# Side-chain requirements for a minibinder against a DUF4939 protein

This site on the DUF4939 domain-containing protein from Cyprinoidei posed a problem of mixed chemistry. Its helices and loops placed aromatic and aliphatic side chains beside charged residues, serines and exposed backbone, so a binder had to cover nonpolar surface without leaving polar groups short of partners.

Target sequence: MARPASFSGEAALCSGFLLQCSLYLEMQPHLFVTDRAKVSFIISLLSGRALQWAEALWTAQSPQIHSLEGFVKHFREVFGQSTTE

Starting minibinder, 93 residues: DHDSGEDDDDEREARRELRIIIRQFKRAMRALRKALNNDDAGPEDFEEALEDIVRIAIRFVRVVGRYPDFGDARAFERAQEEIQRLVREFINN

Predicted structure:
């Protein structure tokens, strides 16, 4: 499975999905020049609760949609394993 | 007025919105392919086409939220699957 699958919010799949996205973005640097393009790519693969979450960020113009690092960090906090416990 | 109550009208409107969304998404994916095949296309053109796709996906979420009783309907799931299938075709190109 060289290409990323869609992601709908399952915590067990979060890290794998983000890794697949990262690998794809690194394979296509001439297409994904800006963080905004990279974030847009990830959002295009979302469904269900994950896409609903992204819509809220996009609508609010959250700073996280302007930075791949910020977006991925927030993404993991919402859908991945909690690190607070 | 009758028994074509809220559910029938909501379903009909939701299906209409989904058809528009899918058509817009297919057009956006075609524009991405054309930009990739055009040597003059720059990364800004690709980024804008990708942002168009995101805006269409956002509209999809808003349609689901506007018709909450329809949100579990198979039609929304089929539209989502079609969008993702088109994105995967692009990735494989």
């Amino acid at each position: 499975m060289a290409r990323p699958a869609s992601f709908s919010g399952e915590a067990a799949l979060c890290s794998g999905f983000l890794l697949q996205c990262s690998l794809y973005l690194e394979m296509q640097p001439h297409l994904f020049v800006t963080d905004r393009a990279k974030v847009s790519f990830i959002i295009s693969l979302l469904s269900g609760r994950a896409l609903q979450w992204a819509e809220a960020l996009w609508t609010a113009q959250s700073p996280q949609i302007h930075s791949l690092e910020g977006f991925v960090k927030h993404f993991r906090e919402v859908f991945g394993q909690s690190t607070t416990e | 007025d009758h028994d074509s109550g809220e559910d029938d009208d909501d379903e009909r409107e939701a299906r209409r919105e989904l058809r528009i969304i899918i058509r817009q998404f297919k057009r956006a994916m075609r524009a991405l392919r054309k930009a990739l095949n055009n040597d003059d296309a720059g990364p800004e053109d690709f980024e804008e086409a990708l942002e168009d796709i995101v805006r269409i996906a956002i509209r999809f979420v808003r349609v689901v939220g506007r018709y909450p009783d329809f949100g579990d309907a198979r039609a929304f799931e089929r539209a989502q699957e079609e969008i993702q299938r088109l994105v995967r075709e692009f990735i494989n190109n």

All structures and binding effects described here were computed rather than measured. Each trial made one or more swaps in the working design, the best binder up to that point, and was compared with it.

## 1. F60→Y

F60→Y, in binder helix 2, was disfavored by the calculation and dropped. Phenylalanine had only grazed target L51, and tyrosine found no stable partner. Other contacts shifted: binder F76 gained packing, L50 and I91 lost some, and R55 approached the like-charged target R36. The cost may therefore have been indirect.

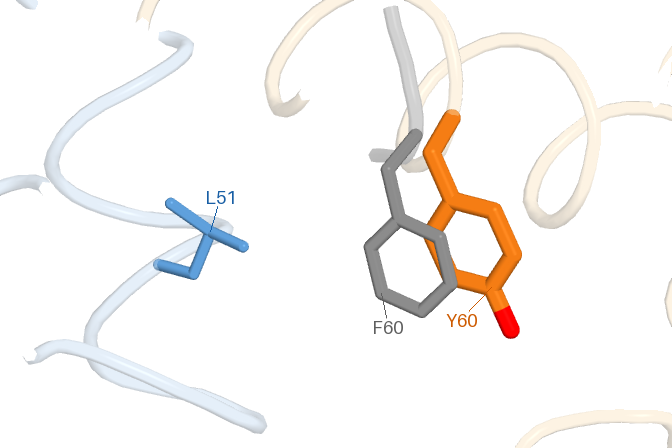
F60→Y near target L51, with the old side chain gray, the new one orange and target residues blue. The close-ups each come from a single predicted structure, whose polar contacts are dashed; the text follows the consensus of the predictions, so the two can differ.

## 2. E51→N

E51→N, in helix 2, was predicted to be tolerated but brought no gain and was not kept. Glutamate had packed against target R36 and formed a salt bridge with it. Asparagine instead hydrogen-bonded to target S40, which may have offset the lost ion pair.

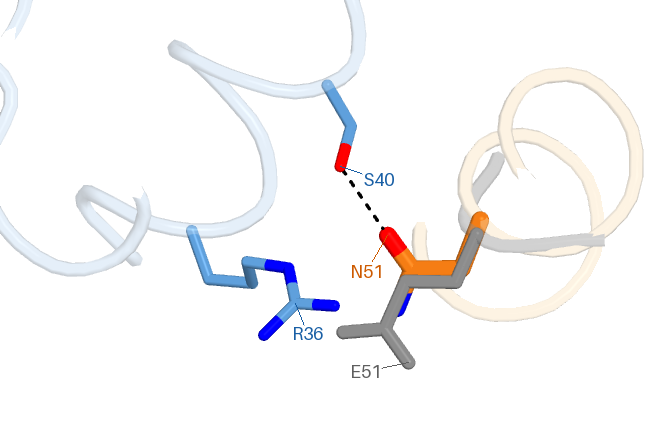
E51→N with target R36 and S40.

## 3. I91→V

I91→V, in helix 3, was about neutral in silico, and isoleucine stayed. The smaller valine still lay against target R3 but exchanged L45 for P4, suggesting that either branched hydrophobic residue could find adequate packing here.

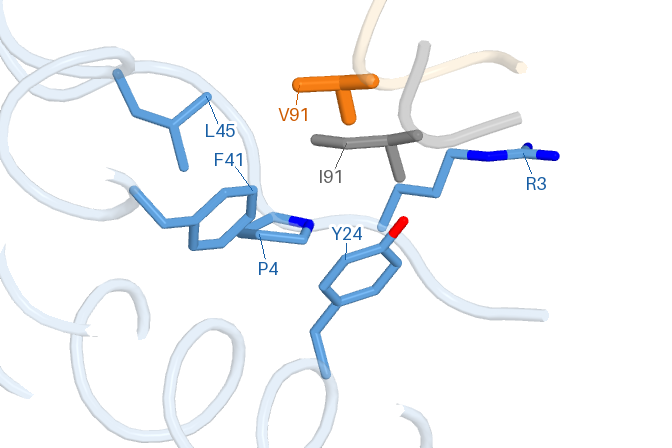
I91→V with target R3, P4, Y24, F41 and L45.

## 4. A57→K + Q80→E

A57→K + Q80→E was strongly favored by the calculation and became the working design. In helix 2, alanine had contacted only target L51. Lysine kept that contact, packed against S44 and hydrogen-bonded to the target backbone at I43, S44 and L46. Carbonyls at a helix end often lack partners, and lysine can reach them with a charged donor on a long nonpolar stem.

In helix 3, Q80 had only brushed target S47, whereas glutamate packed against it and hydrogen-bonded to the backbone of G48. Satisfying this stretch of target backbone plausibly explained the gain, although neither swap was tested alone.

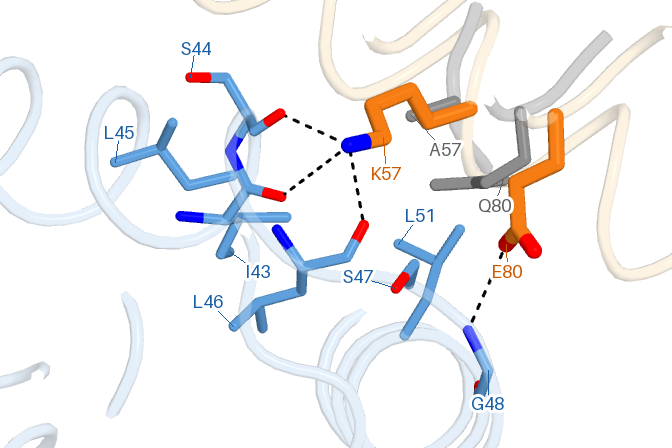
A57→K + Q80→E with target I43 through G48 and L51.

## 5. F46→Y + R62→N

With F46→Y + R62→N, both in helix 2, the binder was predicted to bind much more weakly, and the pair was discarded. Tyrosine preserved the packing against target L31 and F32. The short, neutral asparagine, however, gave up arginine's salt bridge to target E55 and hydrogen bond to T59. That loss was the more visible explanation, but a penalty from the tyrosine hydroxyl could not be excluded.

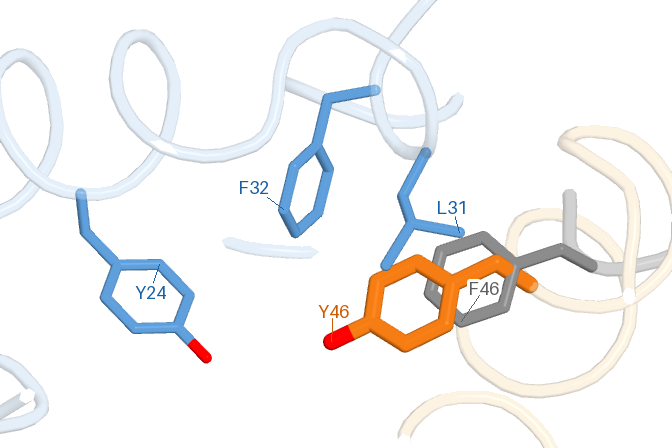
F46→Y with target Y24, L31 and F32.

## 6. E47→D + V54→T

The helix 2 pair E47→D + V54→T underperformed severely in silico and was rejected. Glutamate had hydrogen-bonded to target T34, paired with R36 and packed against A37; aspartate, a methylene shorter, scarcely reached them. Threonine retained valine's contacts with target I43 and W58 but lost S40 and brought a hydroxyl to nonpolar neighbors. Lost reach, added polarity or both could have been responsible.

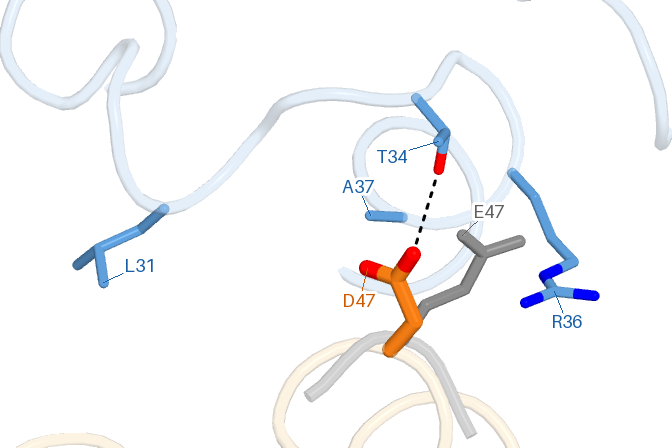
E47→D with target L31, T34, R36 and A37.

## 7. E51→K + R88→H

E51→K + R88→H was predicted to be damaging and was not adopted. Lysine packed against target W58 but replaced the salt bridge to R36 with neighboring positive charges. In helix 3, histidine hydrogen-bonded to target R3, where arginine had made no lasting contact. Because asparagine had been tolerated at binder position 51, repulsion seemed a likelier cause than the missing bridge.

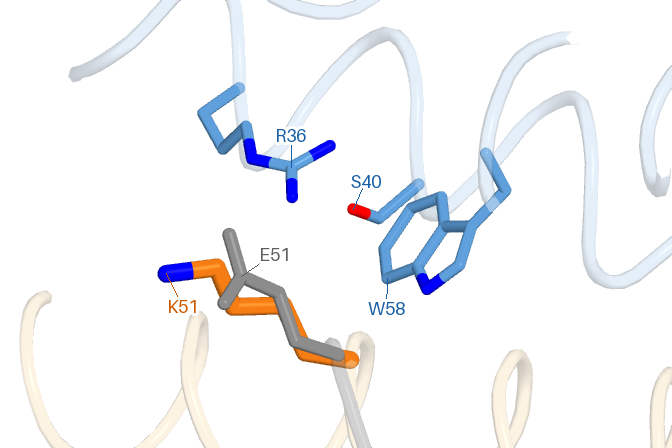
E51→K with target R36, S40 and W58.

## 8. V61→L

The calculation disfavored V61→L in helix 2, so valine remained. Both side chains packed against target L51, Q52 and E55. Elsewhere, binder E51 gained contact with target W58, while binder L50 and E80 lost packing against S40 and S47, respectively. The larger leucine may have nudged the binder out of its fit.

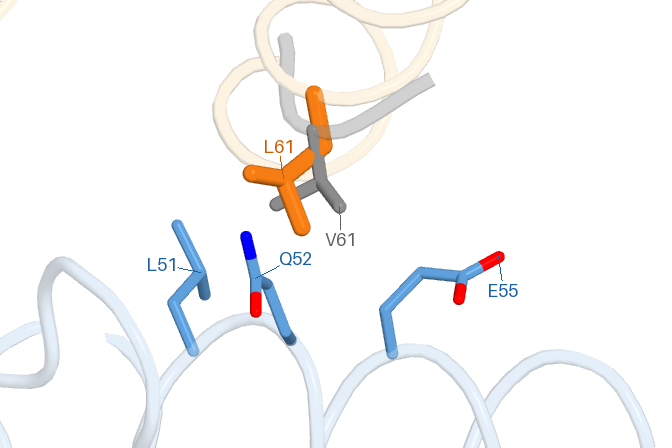
V61→L with target L51, Q52 and E55.

## 9. E51→K + E80→F

E51→K + E80→F was predicted to be highly damaging and was set aside. Lysine again faced the positive target R36. Phenylalanine packed against target S47 and L51 but could not reproduce glutamate's hydrogen bond to the G48 backbone. The penalty exceeded that of trial 7, hinting that this bond mattered, though the two variants also differed at binder position 88.

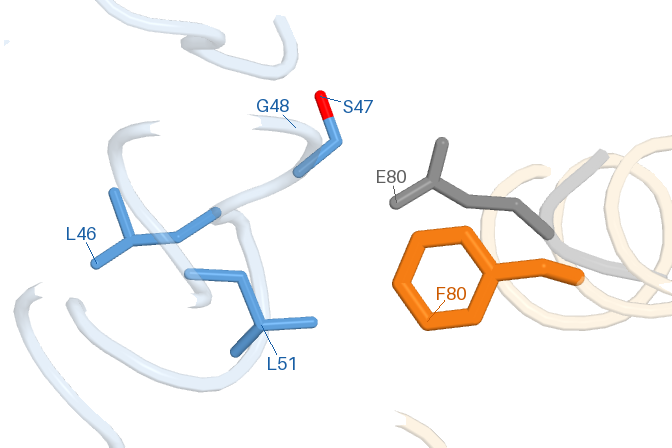
E80→F with target L46, S47, G48 and L51.

## 10. L36→R

L36→R, in helix 1, outperformed the working design in silico and was carried forward alongside K57 and E80. Arginine lay against target L31 as leucine had, and binder V87 gained packing against target L45. Arginine can pack through its stem while leaving its charge in water, but no new polar interaction appeared, and the contacts did not fully explain the gain.

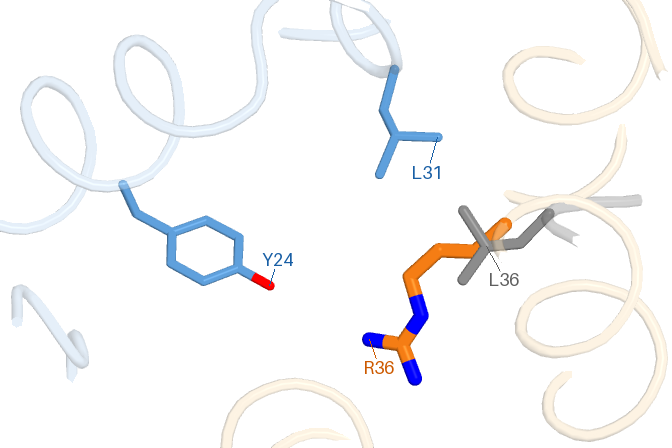
L36→R with target Y24 and L31.

## 11. I53→L + I91→F

A variant carrying I53→L + I91→F was predicted to bind more weakly and was not retained. Position 53, in helix 2, only skimmed target S44 with either residue. Binder I91 by now contacted target R3, Y24, F41 and L45, of which phenylalanine kept just the aromatics. Binder L50 and V87 also lost packing, suggesting a looser fit that could not be assigned to either swap.

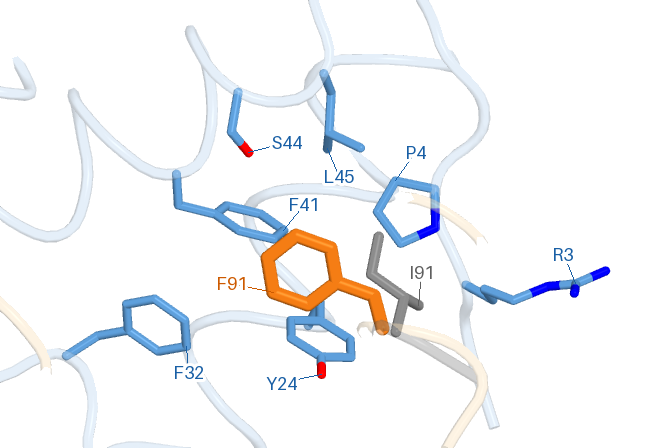
I91→F with target residues including R3, Y24, F41 and L45.

## 12. V87→Q

V87→Q, in helix 3, was strongly disfavored by the calculation, and valine was kept. Glutamine traded packing against target L45 for a hydrogen bond to the S44 backbone. Meanwhile, binder K57 lost its bond to target I43, and binder Q84 parted from target S6. The new amide probably disturbed an established polar network while also removing a hydrophobic contact.

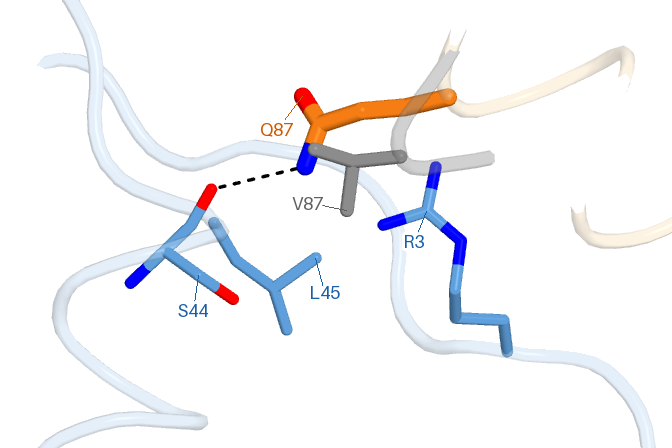
V87→Q with target R3, S44 and L45.

## 13. G65→R + D69→R

G65→R + D69→R left predicted binding essentially unchanged, and the working design stood. Neither original residue had engaged the target steadily. R65, in helix 2, formed a salt bridge with target E55, while R69, in a loop, remained unengaged.

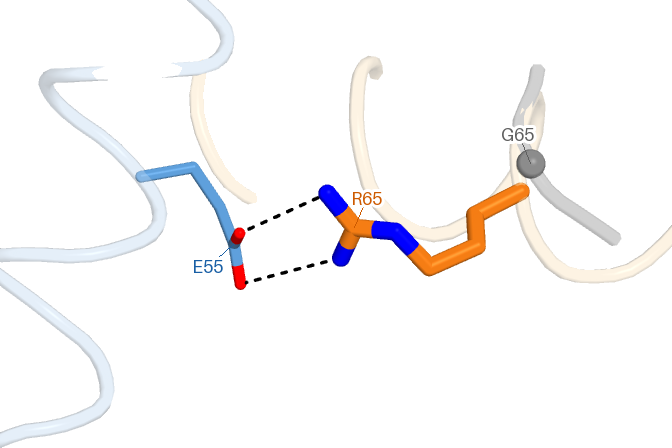
G65→R with target E55.

## 14. R88→V + I91→F

The helix 3 pair R88→V + I91→F was predicted to be tolerated, without an advantage that warranted keeping it. Valine packed against target A5, whereas arginine had only grazed S6. Phenylalanine again lost target R3 and L45, but its backbone now hydrogen-bonded to Y24, and binder Q84 bonded to the backbone of target L45. Read with trial 11, this suggested that F91 could be accommodated, depending on the accompanying swap.

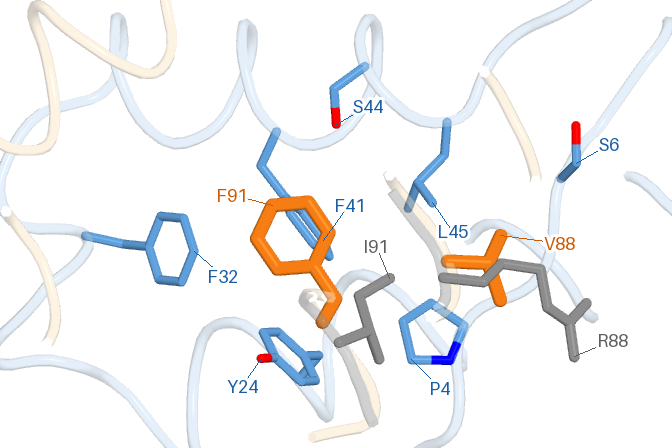
R88→V + I91→F with target residues including S6, Y24, F41 and L45.

## 15. Q84→N + R88→Q

Q84→N + R88→Q, also in helix 3, roughly matched the working design in silico and did not replace it. The shorter asparagine lost the hydrogen bond to target S6, and binder K57 lost its bond to target I43. Q88 bonded to the backbone of target P4, possibly compensating.

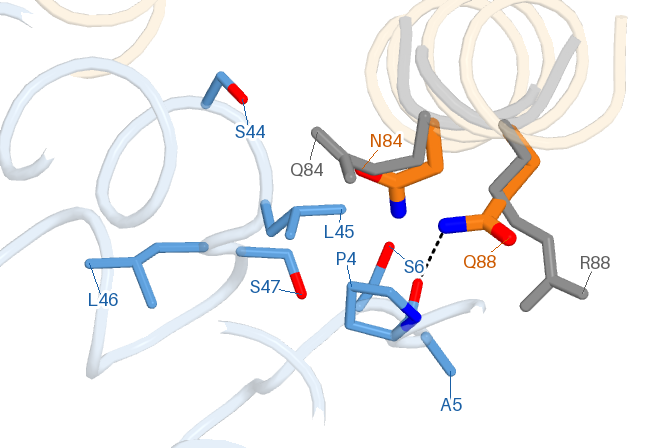
Q84→N + R88→Q with target P4 through S6 and S44 through S47.

## 16. G65→R

G65→R alone was about neutral in the calculation and was left out. Where glycine had no steady partner, arginine again paired with target E55. That carboxylate was already served by binder R62, so a further salt bridge may have had little to add.

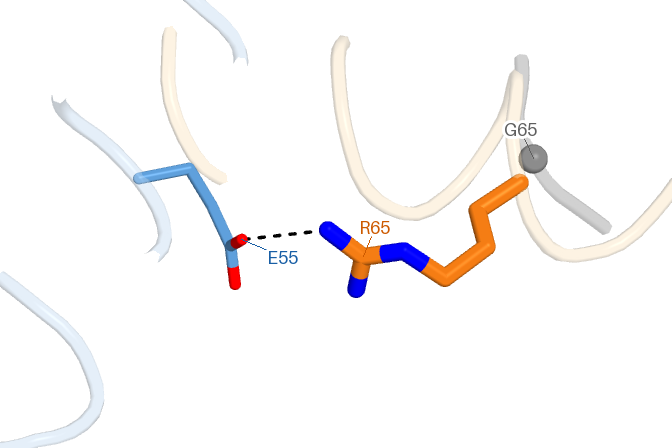
G65→R as a single swap, beside target E55.

## The final design and what the target wants

The best design overall carried L36→R + A57→K + Q80→E. It was predicted to bind far more tightly than the starting design, with a confidently modelled interface.

Final sequence: DHDSGEDDDDEREARRELRIIIRQFKRAMRALRKARNNDDAGPEDFEEALEDIVRIKIRFVRVVGRYPDFGDARAFERAEEEIQRLVREFINN

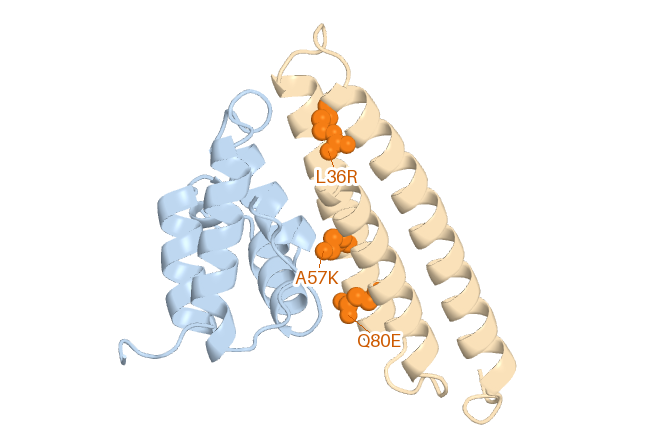
The final complex, with the target pale blue, the binder pale orange and side chains that differ from the start as orange spheres.

The predictions favored a hydrophobic face on binder helix 2, with F46 and L50 covering the target patch of L31, F32 and F41, and V54, I58 and V61 covering I43, L51 and W58. On helix 3, they favored nonpolar V87 and I91 against target L45, with some latitude at 91. The largest predicted gain came from jointly supplying a long cationic donor at binder position 57 and an acceptor at 80 for the target backbone between I43 and G48. Arginine was preferred to leucine at binder position 36.

The favored design also kept long polar side chains at binder positions 47 and 62, facing target T34 and E55, while position 51 accepted glutamate or neutral asparagine. The calculations argued against tyrosine at 60, leucine's extra bulk at 61 and a polar amide at 87. Paired swaps warned, less conclusively, against positive charge at 51, shorter residues at 47 or 62, a hydroxyl at 54 and an aromatic ring at 80.